Nanobody variants against an Enterobacterales phosphopantetheine-binding protein

The starting design was a nanobody set against helices and loops of a phosphopantetheine-binding protein from Enterobacterales. All structures and outcomes described here came from a structural model and remain unverified predictions.

Target sequence: MSNNLEQHVKTVISSCLVGREHALDNEALLVDQLFIDSLELVDIIISLNDVFGIEISGDEIIGLNTVGDLCLAVERQLAANGVI

Starting nanobody: QVQLVESGGGLVQAGGSLRLSCAASGYTDSIKWMGWFRQAPGKEREGVAAMVLAVGAELYADSVKGRFTISRDKGKNTVYLQMDSLKPEDTATYYCAAITRDPYGILSMQWGQGTQVTVSS

Modelled complex:
Amino acid sequence: MSNNLEQHVKTVISSCLVGREHALDNEALLVDQLFIDSLELVDIIISLNDVFGIEISGDEIIGLNTVGDLCLAVERQLAANGVI
Amino acid sequence: QVQLVESGGGLVQAGGSLRLSCAASGYTDSIKWMGWFRQAPGKEREGVAAMVLAVGAELYADSVKGRFTISRDKGKNTVYLQMDSLKPEDTATYYCAAITRDPYGILSMQWGQGTQVTVSS
């Protein structure tokens, strides 16, 4: 049974948005559609860094506008470790 | 702080199978993911497969998708690489690797000694 990295990333994102029902399509805008504020985004990044054993930095956060951008950031960090 | 020991390498004919094991010991609570890398003579080390331990996510290099399967022994800090439909180009030294995060938040890559896999045609 194969696991989709994107699905696992979205599960972590969803867990940080407790009490809010959201569709986490890759195109979903973090601020304008999911209403994620700066503290929530930091919590999401901390959670992704912890779960996946990676280090998404503050400089990378500035360019993250969509759920898909978060998924790609995780992918880039895993690739930087040589995993994929 | 973490020690990784591989086993299961060997010589096999093309089309055959091998199963690699990697046992982790020491401060294993620090491990975030474990995986396999390989290096053939004259080539750069490349990632093969990895598992993110907290969520069980499995990652594969395109060259091994559908042929290799990573798994773990629940309750133990051992990961396995099942290698099926082996090809001569899979010949390499296979290394177990782990990413650990220490109490200060520092990520480190830990490496095993390597086990040789040779696939004859």
């Amino acid at each position: 049974m194969s696991n989709n990295l994107e699905q696992h990333v979205k599960t972590v994102i969803s867990s940080c948005l407790v009490g809010r029902e959201h569709a986490l399509d890759n195109e979903a805008l973090l601020v304008d559609q999911l209403f994620i504020d700066s503290l929530e985004l930091v919590d999401i990044i901390i959670s992704l860094n912890d779960v996946f054993g990676i280090e998404i930095s503050g400089d990378e956060i500035i360019g993250l506008n969509t759920v898909g951008d978060l998924c790609l950031a995780v992918e880039r960090q895993l690739a930087a470790n040589g995993v994929i | 702080q973490v020690q990784l020991v591989e086993s299961g390498g060997g010589l096999v004919q093309a089309g055959g199978s091998l199963r690699l094991s990697c046992a982790a010991s020491g401060y294993t609570d620090s491990i975030k993911w474990m995986g396999w890398f390989r290096q053939a003579p004259g080539k750069e080390r490349e990632g093969v497969a990895a598992m993110v331990l907290a969520v069980g996510a499995e990652l594969y290099a395109d060259s091994v998708k559908g042929r290799f399967t990573i798994s773990r022994d629940k309750g133990k800090n051992t990961v396995y690489l099942q290698m099926d439909s082996l090809k001569p180009e899979d010949t390499a030294t296979y290394y177990c690797a782990a990413i650990t995060r220490d109490p200060y938040g520092i990520l480190s890559m830990q490496w095993g000694q390597g086990t040789q896999v040779t696939v004859s045609s």

Numbering runs sequentially along each chain, without an antibody scheme. In the binder's CDR1, K32 formed a salt bridge with target D50 and rested on G53, while W33 covered target V83. Framework F37 met target G82. In CDR2, A50 touched target V83, V52 lay against target V51 and F52, V55 against H8 and V51, A57 against H8, and L59 against L5, L78, V83 and I84. In CDR3, I99 touched target G53 and L107 covered G53 and I54. Binder R101 hydrogen-bonded to the backbone of target N49 and I54 and paired with E55.

The first variant, I99H, outperformed the start in silico. Isoleucine had only leaned on target G53, whereas histidine hydrogen-bonded to its backbone, plausibly making better use of an exposed polar group. This became the current lead.

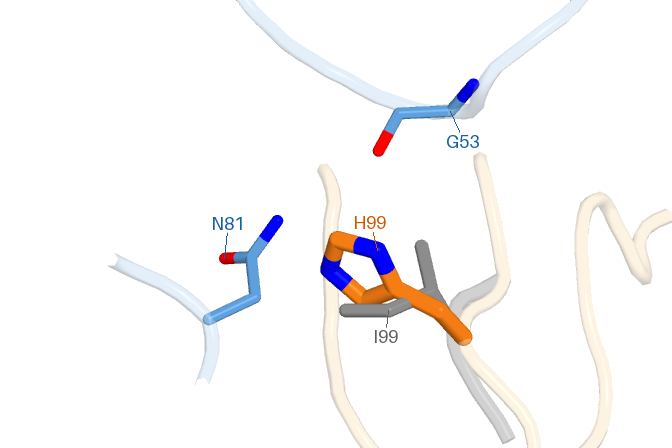
I99H near target G53 and N81, with the old side chain gray, the new one orange and target residues blue. Only one of the repeated predictions is pictured each time, with dashes for its possible hydrogen bonds; some don't hold up in repeat predictions, and the text doesn't count them.

L59Y scored far below the current lead, and the model could not place it confidently. Leucine now sat among target S2, L5, V83 and I84, a mostly nonpolar patch that may not accommodate a rigid aromatic ring.

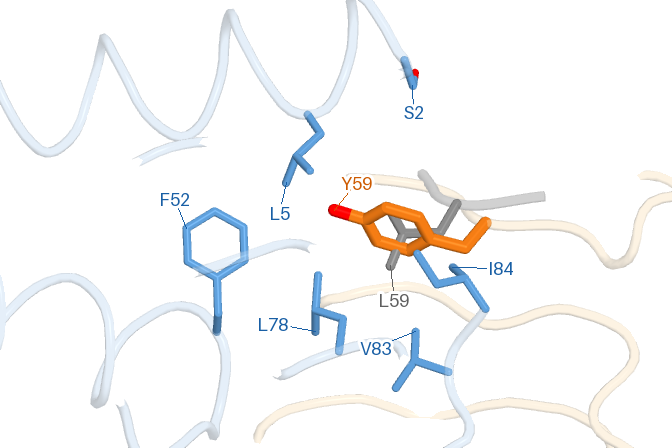
L59Y with target S2, L5, V83 and I84.

W33F/A50Y was a much poorer predicted binder, with no reliable pose. Both original residues had touched target V83. Shrinking one could have removed cover and enlarging the other could have caused crowding, but their effects were not separable.

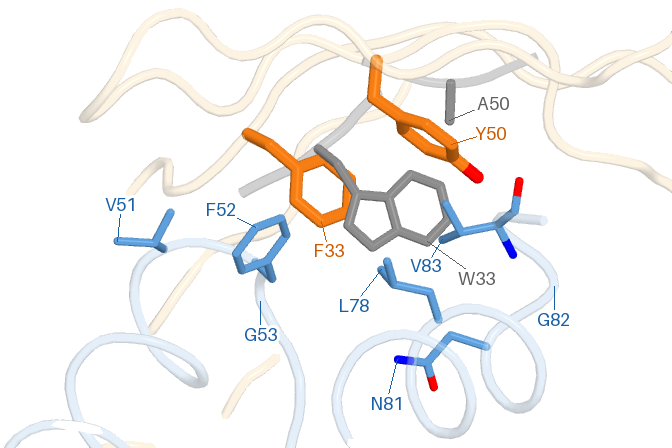
W33F/A50Y with target F52, G82 and V83.

G56Y/A57K underperformed badly in silico and also lacked a dependable pose. Glycine had grazed target H8, and alanine had rested on it. Lost loop flexibility, added bulk or the new charge might each have been responsible.

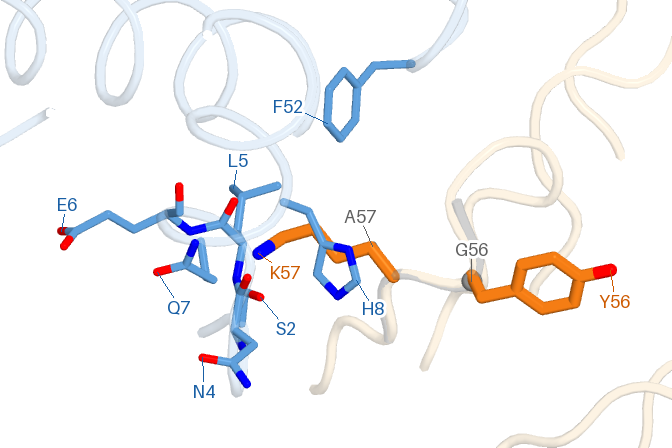
G56Y/A57K laid onto the earlier design's pose, near target N4, L5 and H8.

A57T/L59Y was predicted to weaken binding sharply, and its placement was uncertain. The replacements affected contacts with target H8 and the patch around V83. Because L59Y had done similar harm alone, this said little about threonine.

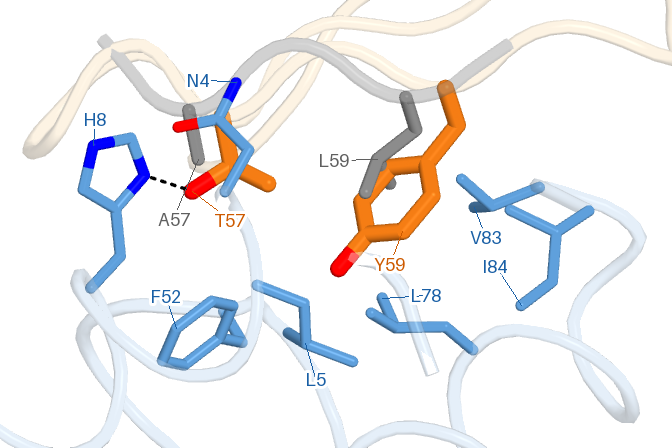
A57T/L59Y with target L5, H8, V83 and I84.

V52I/L59R scored well below the current lead. Isoleucine traded target V51 for L78 while keeping F52, and binder H99 reached target N81. Arginine paired with target E75 and both touched I84 and hydrogen-bonded to its backbone, but left S2, L5 and V83. The new polar bonds perhaps could not repay the lost nonpolar packing.

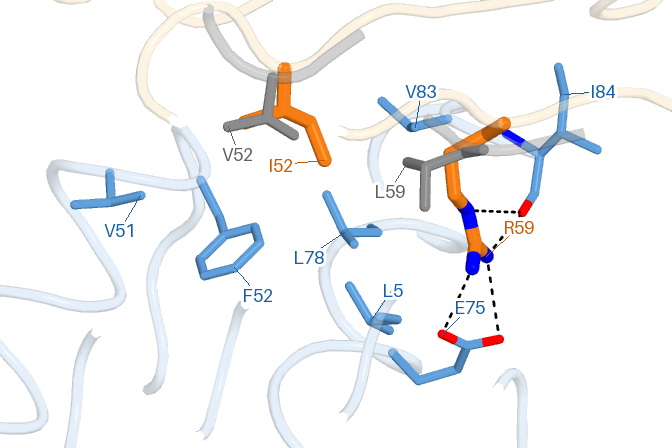
V52I/L59R with target F52, E75, L78 and I84.

V52T/H99Y was predicted to diminish binding greatly and gave no trustworthy pose. It put a hydroxyl where valine had met hydrophobic target V51 and F52, and removed the histidine bonded to target G53. Either could have been costly.

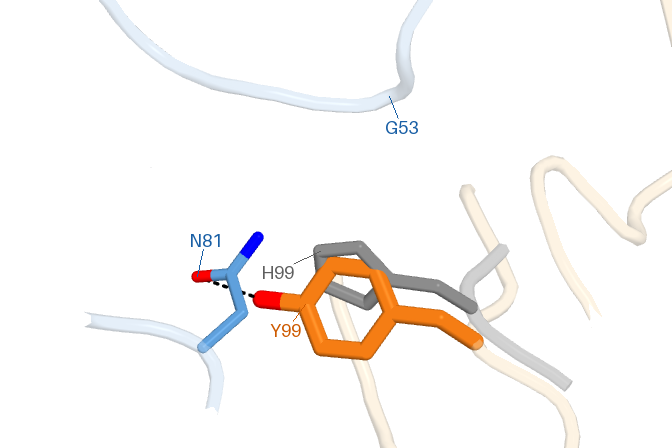
H99Y with target G53 and N81.

V52I/A57L was a better predicted binder and became the current lead. Leucine spread across target N4, L5 and H8, where alanine had reached only H8, while isoleucine kept target F52 and left V51. Binder K32 lost a backbone hydrogen bond to target D50, and binder L59 left target L5. Broader coverage of the helix may have outweighed these losses, though neither replacement was tested alone.

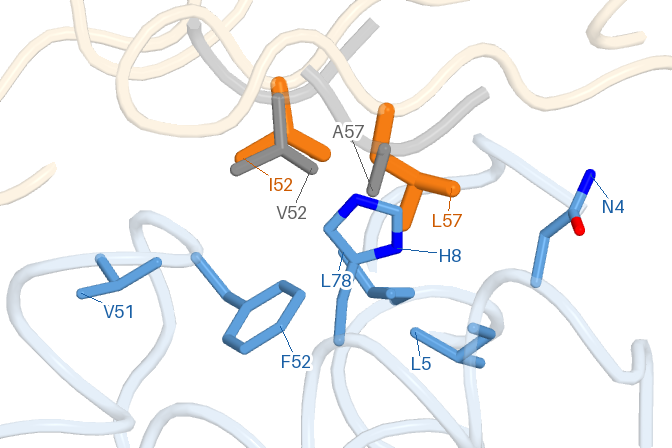
V52I/A57L with target N4, L5, H8 and F52.

K32R/I52V underperformed the current lead in silico. Arginine kept the salt bridge to target D50 and the contact with G53, adding packing and a backbone hydrogen bond at D50. Valine regained target V51 alongside F52. These richer contacts did not explain the decline.

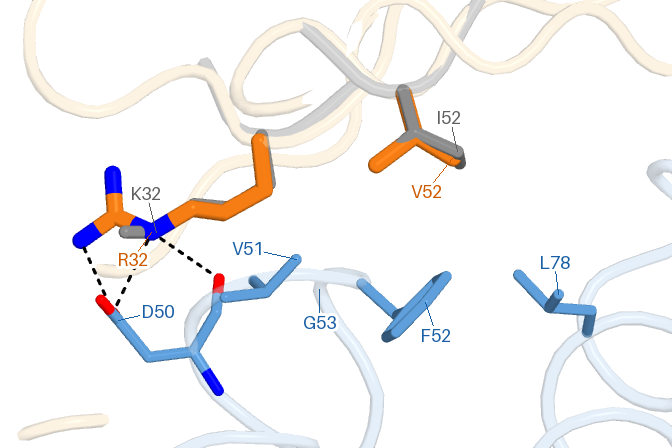
K32R/I52V with target D50, V51, F52 and G53.

P103E left predicted binding essentially unchanged. Neither side chain at this CDR3 position made lasting contact with the target, and proline was retained.

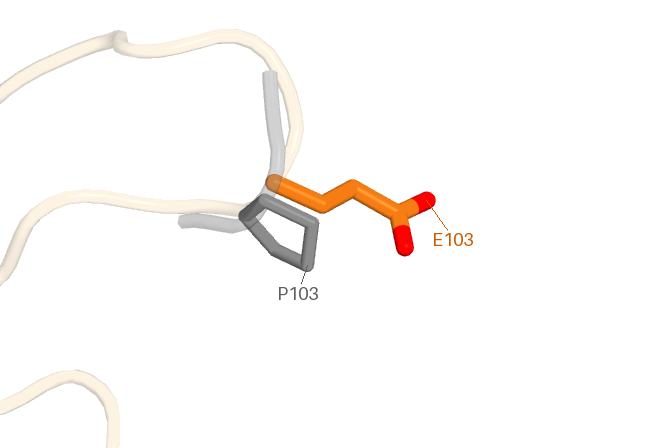
P103E, with no target residue near enough to draw.

V55I/L107I scored far below the current lead. I55 added target F52 to its contacts with H8 and V51, and binder H99 settled against target G53. I107, however, left target G53 and I54 for E55, a charged and presumably less suitable partner.

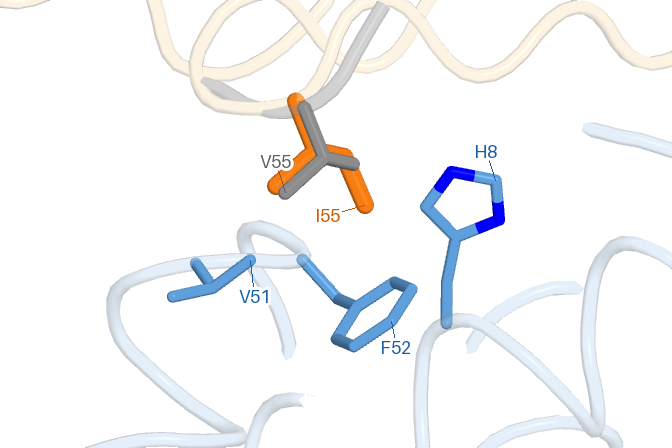
V55I with target H8, V51 and F52.

V55I alone scored about level with the current lead and was not kept. The extra contact with target F52 brought no evident gain, which pointed to L107I as the likely cause of the preceding loss.

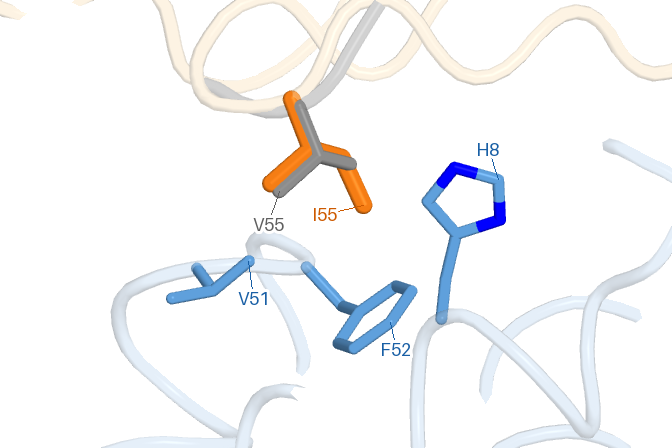
The single replacement V55I beside target H8, V51 and F52.

D29S/H99M was predicted to strengthen binding and became the current lead. Methionine exchanged the hydrogen bond to target G53 for packing on N81, which binder M109 now also touched. Position 29 had no stable target contact before or after. The new packing was a plausible explanation, although an indirect effect of removing the aspartate's charge remained possible.

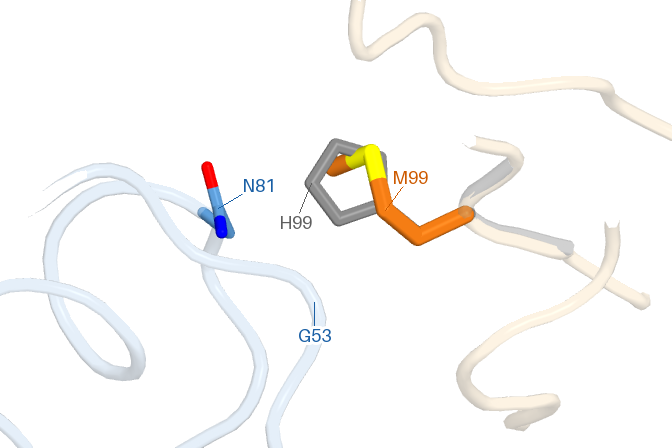
H99M with target G53 and N81.

L107V was a far poorer predicted binder. Like isoleucine, valine left target G53 and I54 for E55. Binder R101 lost its salt bridge to target E55 and its hydrogen bond to N49, and binder V55 left target V51. New packing of binder K32 on target D50 and binder M99 on target G53 did not compensate. Branching next to the backbone appeared ill suited to this position.

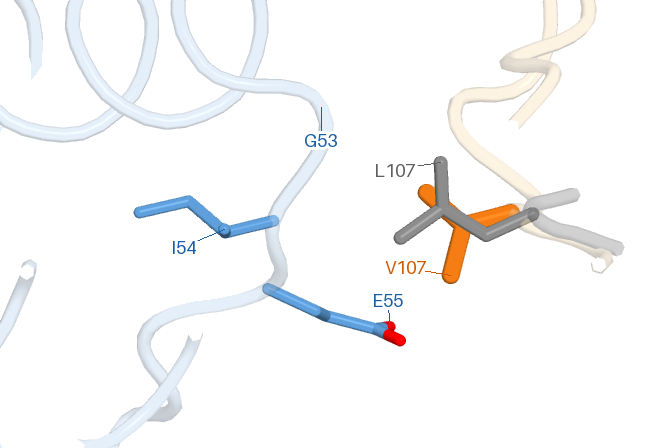
L107V with target G53, I54 and E55.

V55M/L57I was predicted to diminish binding. Methionine kept target V51 but moved from H8 to T11. Isoleucine kept target H8 and gained F52, giving up N4 and L5. Reduced coverage at the start of that helix may have been the cost.

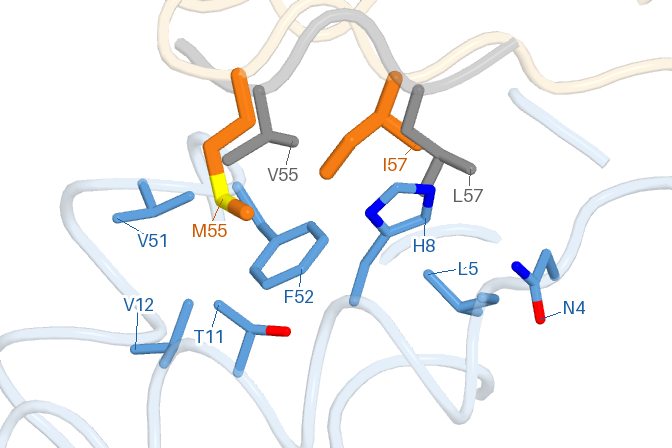
V55M/L57I with target N4, L5, H8, T11, V51 and F52.

L57I/R101S underperformed by a wide margin in silico. Isoleucine touched target L5, H8 and F52 but again missed N4. Serine made no persistent contact, forfeiting arginine's bonds to target N49, I54 and E55. That missing polar network probably contributed, although R101S was not isolated.

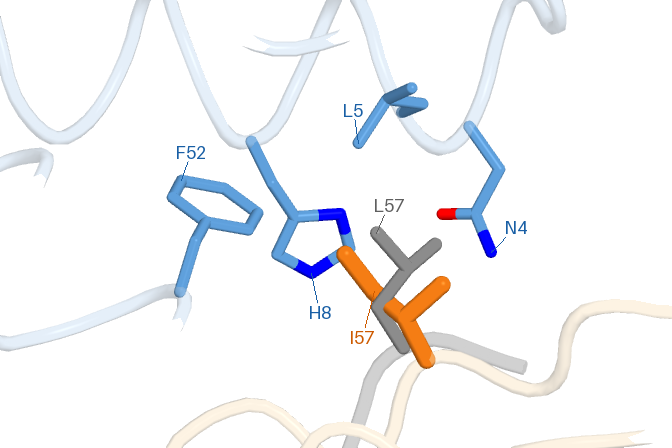
L57I with target N4, L5, H8 and F52.

V55I/L57P scored much lower than the current lead, with no confident placement. Since V55I had been neutral earlier, suspicion fell on proline, which constrains the backbone and lacks leucine's reach toward target N4, L5 and H8.

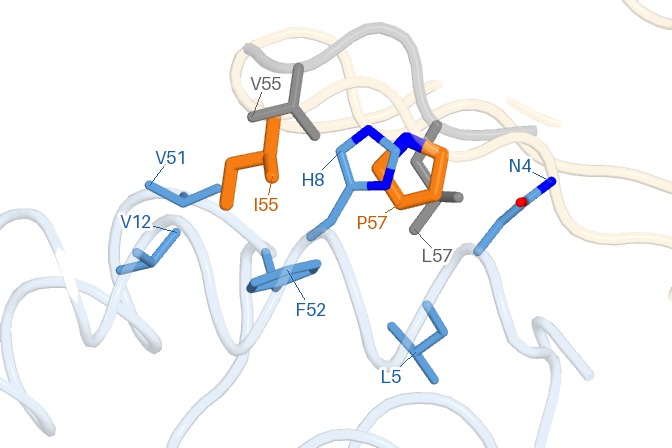
V55I/L57P laid onto the earlier design's pose, near target N4, L5, H8 and V51.

L57G/R101L was predicted to weaken binding severely, and no reliable pose emerged. Glycine had no side chain to cover the target's first helix, and leucine could not reproduce arginine's hydrogen bonds or its salt bridge to target E55. Both losses may have mattered.

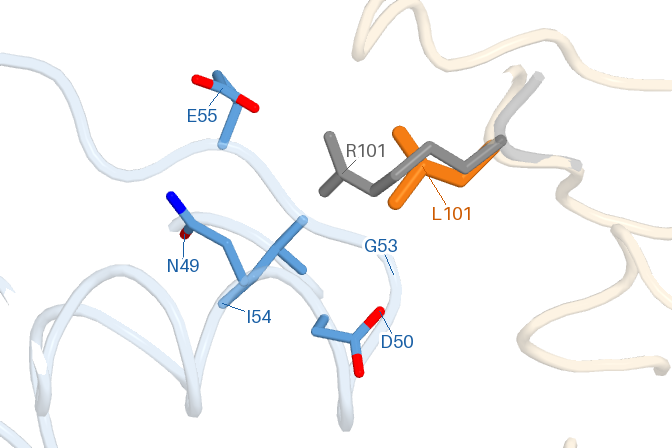
R101L laid onto the earlier design's pose, near target N49, I54 and E55.

I52L/M109L fell far below the current lead in silico. L52 still touched target F52, but L109 lost methionine's contact with target N81. The shorter reach at 109 or the altered branching at 52 could have been responsible.

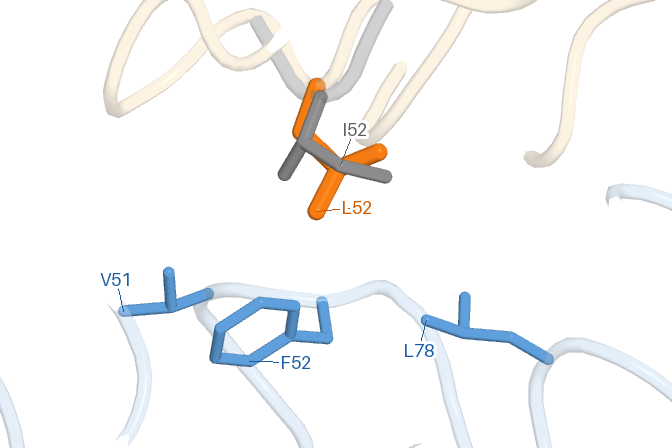
I52L with target V51, F52 and L78.

The best design overall carried D29S/V52I/A57L/I99M. It was a far better predicted binder than the start, and its interface was modelled with confidence.

Final nanobody: QVQLVESGGGLVQAGGSLRLSCAASGYTSSIKWMGWFRQAPGKEREGVAAMILAVGLELYADSVKGRFTISRDKGKNTVYLQMDSLKPEDTATYYCAAMTRDPYGILSMQWGQGTQVTVSS

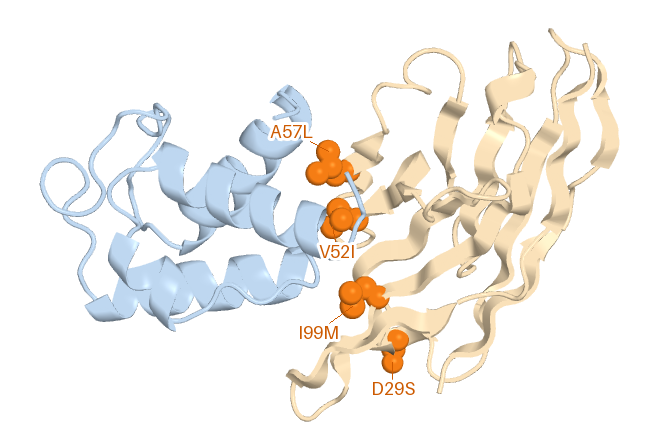
The final complex, with the target pale blue, the binder pale orange and side chains that differ from the start as orange spheres.

For this target, the predictions favored well-fitted aliphatic side chains in CDR2: leucine at binder 57 across target N4, L5 and H8, isoleucine at 52 against target F52, valine or isoleucine at 55 on target H8 and V51, and leucine at 59 on target V83 and I84. Binder W33 and F37 completed the cover of target V83 and G82. In CDR3 they favored leucine at 107 over target G53 and I54, and flexible methionines at 99 and 109 against target N81. The acidic target residues D50 and E55 were met by lysine at binder 32 and arginine at 101, the latter also bonding to the target backbone.

The clearest replacements to avoid were tyrosine at binder 59 and beta-branched residues at 107. On evidence from paired replacements only, the predictions also disfavored arginine at 59, proline or glycine at 57, and loss of arginine at 101. Extra contacts alone did not reliably improve predicted binding.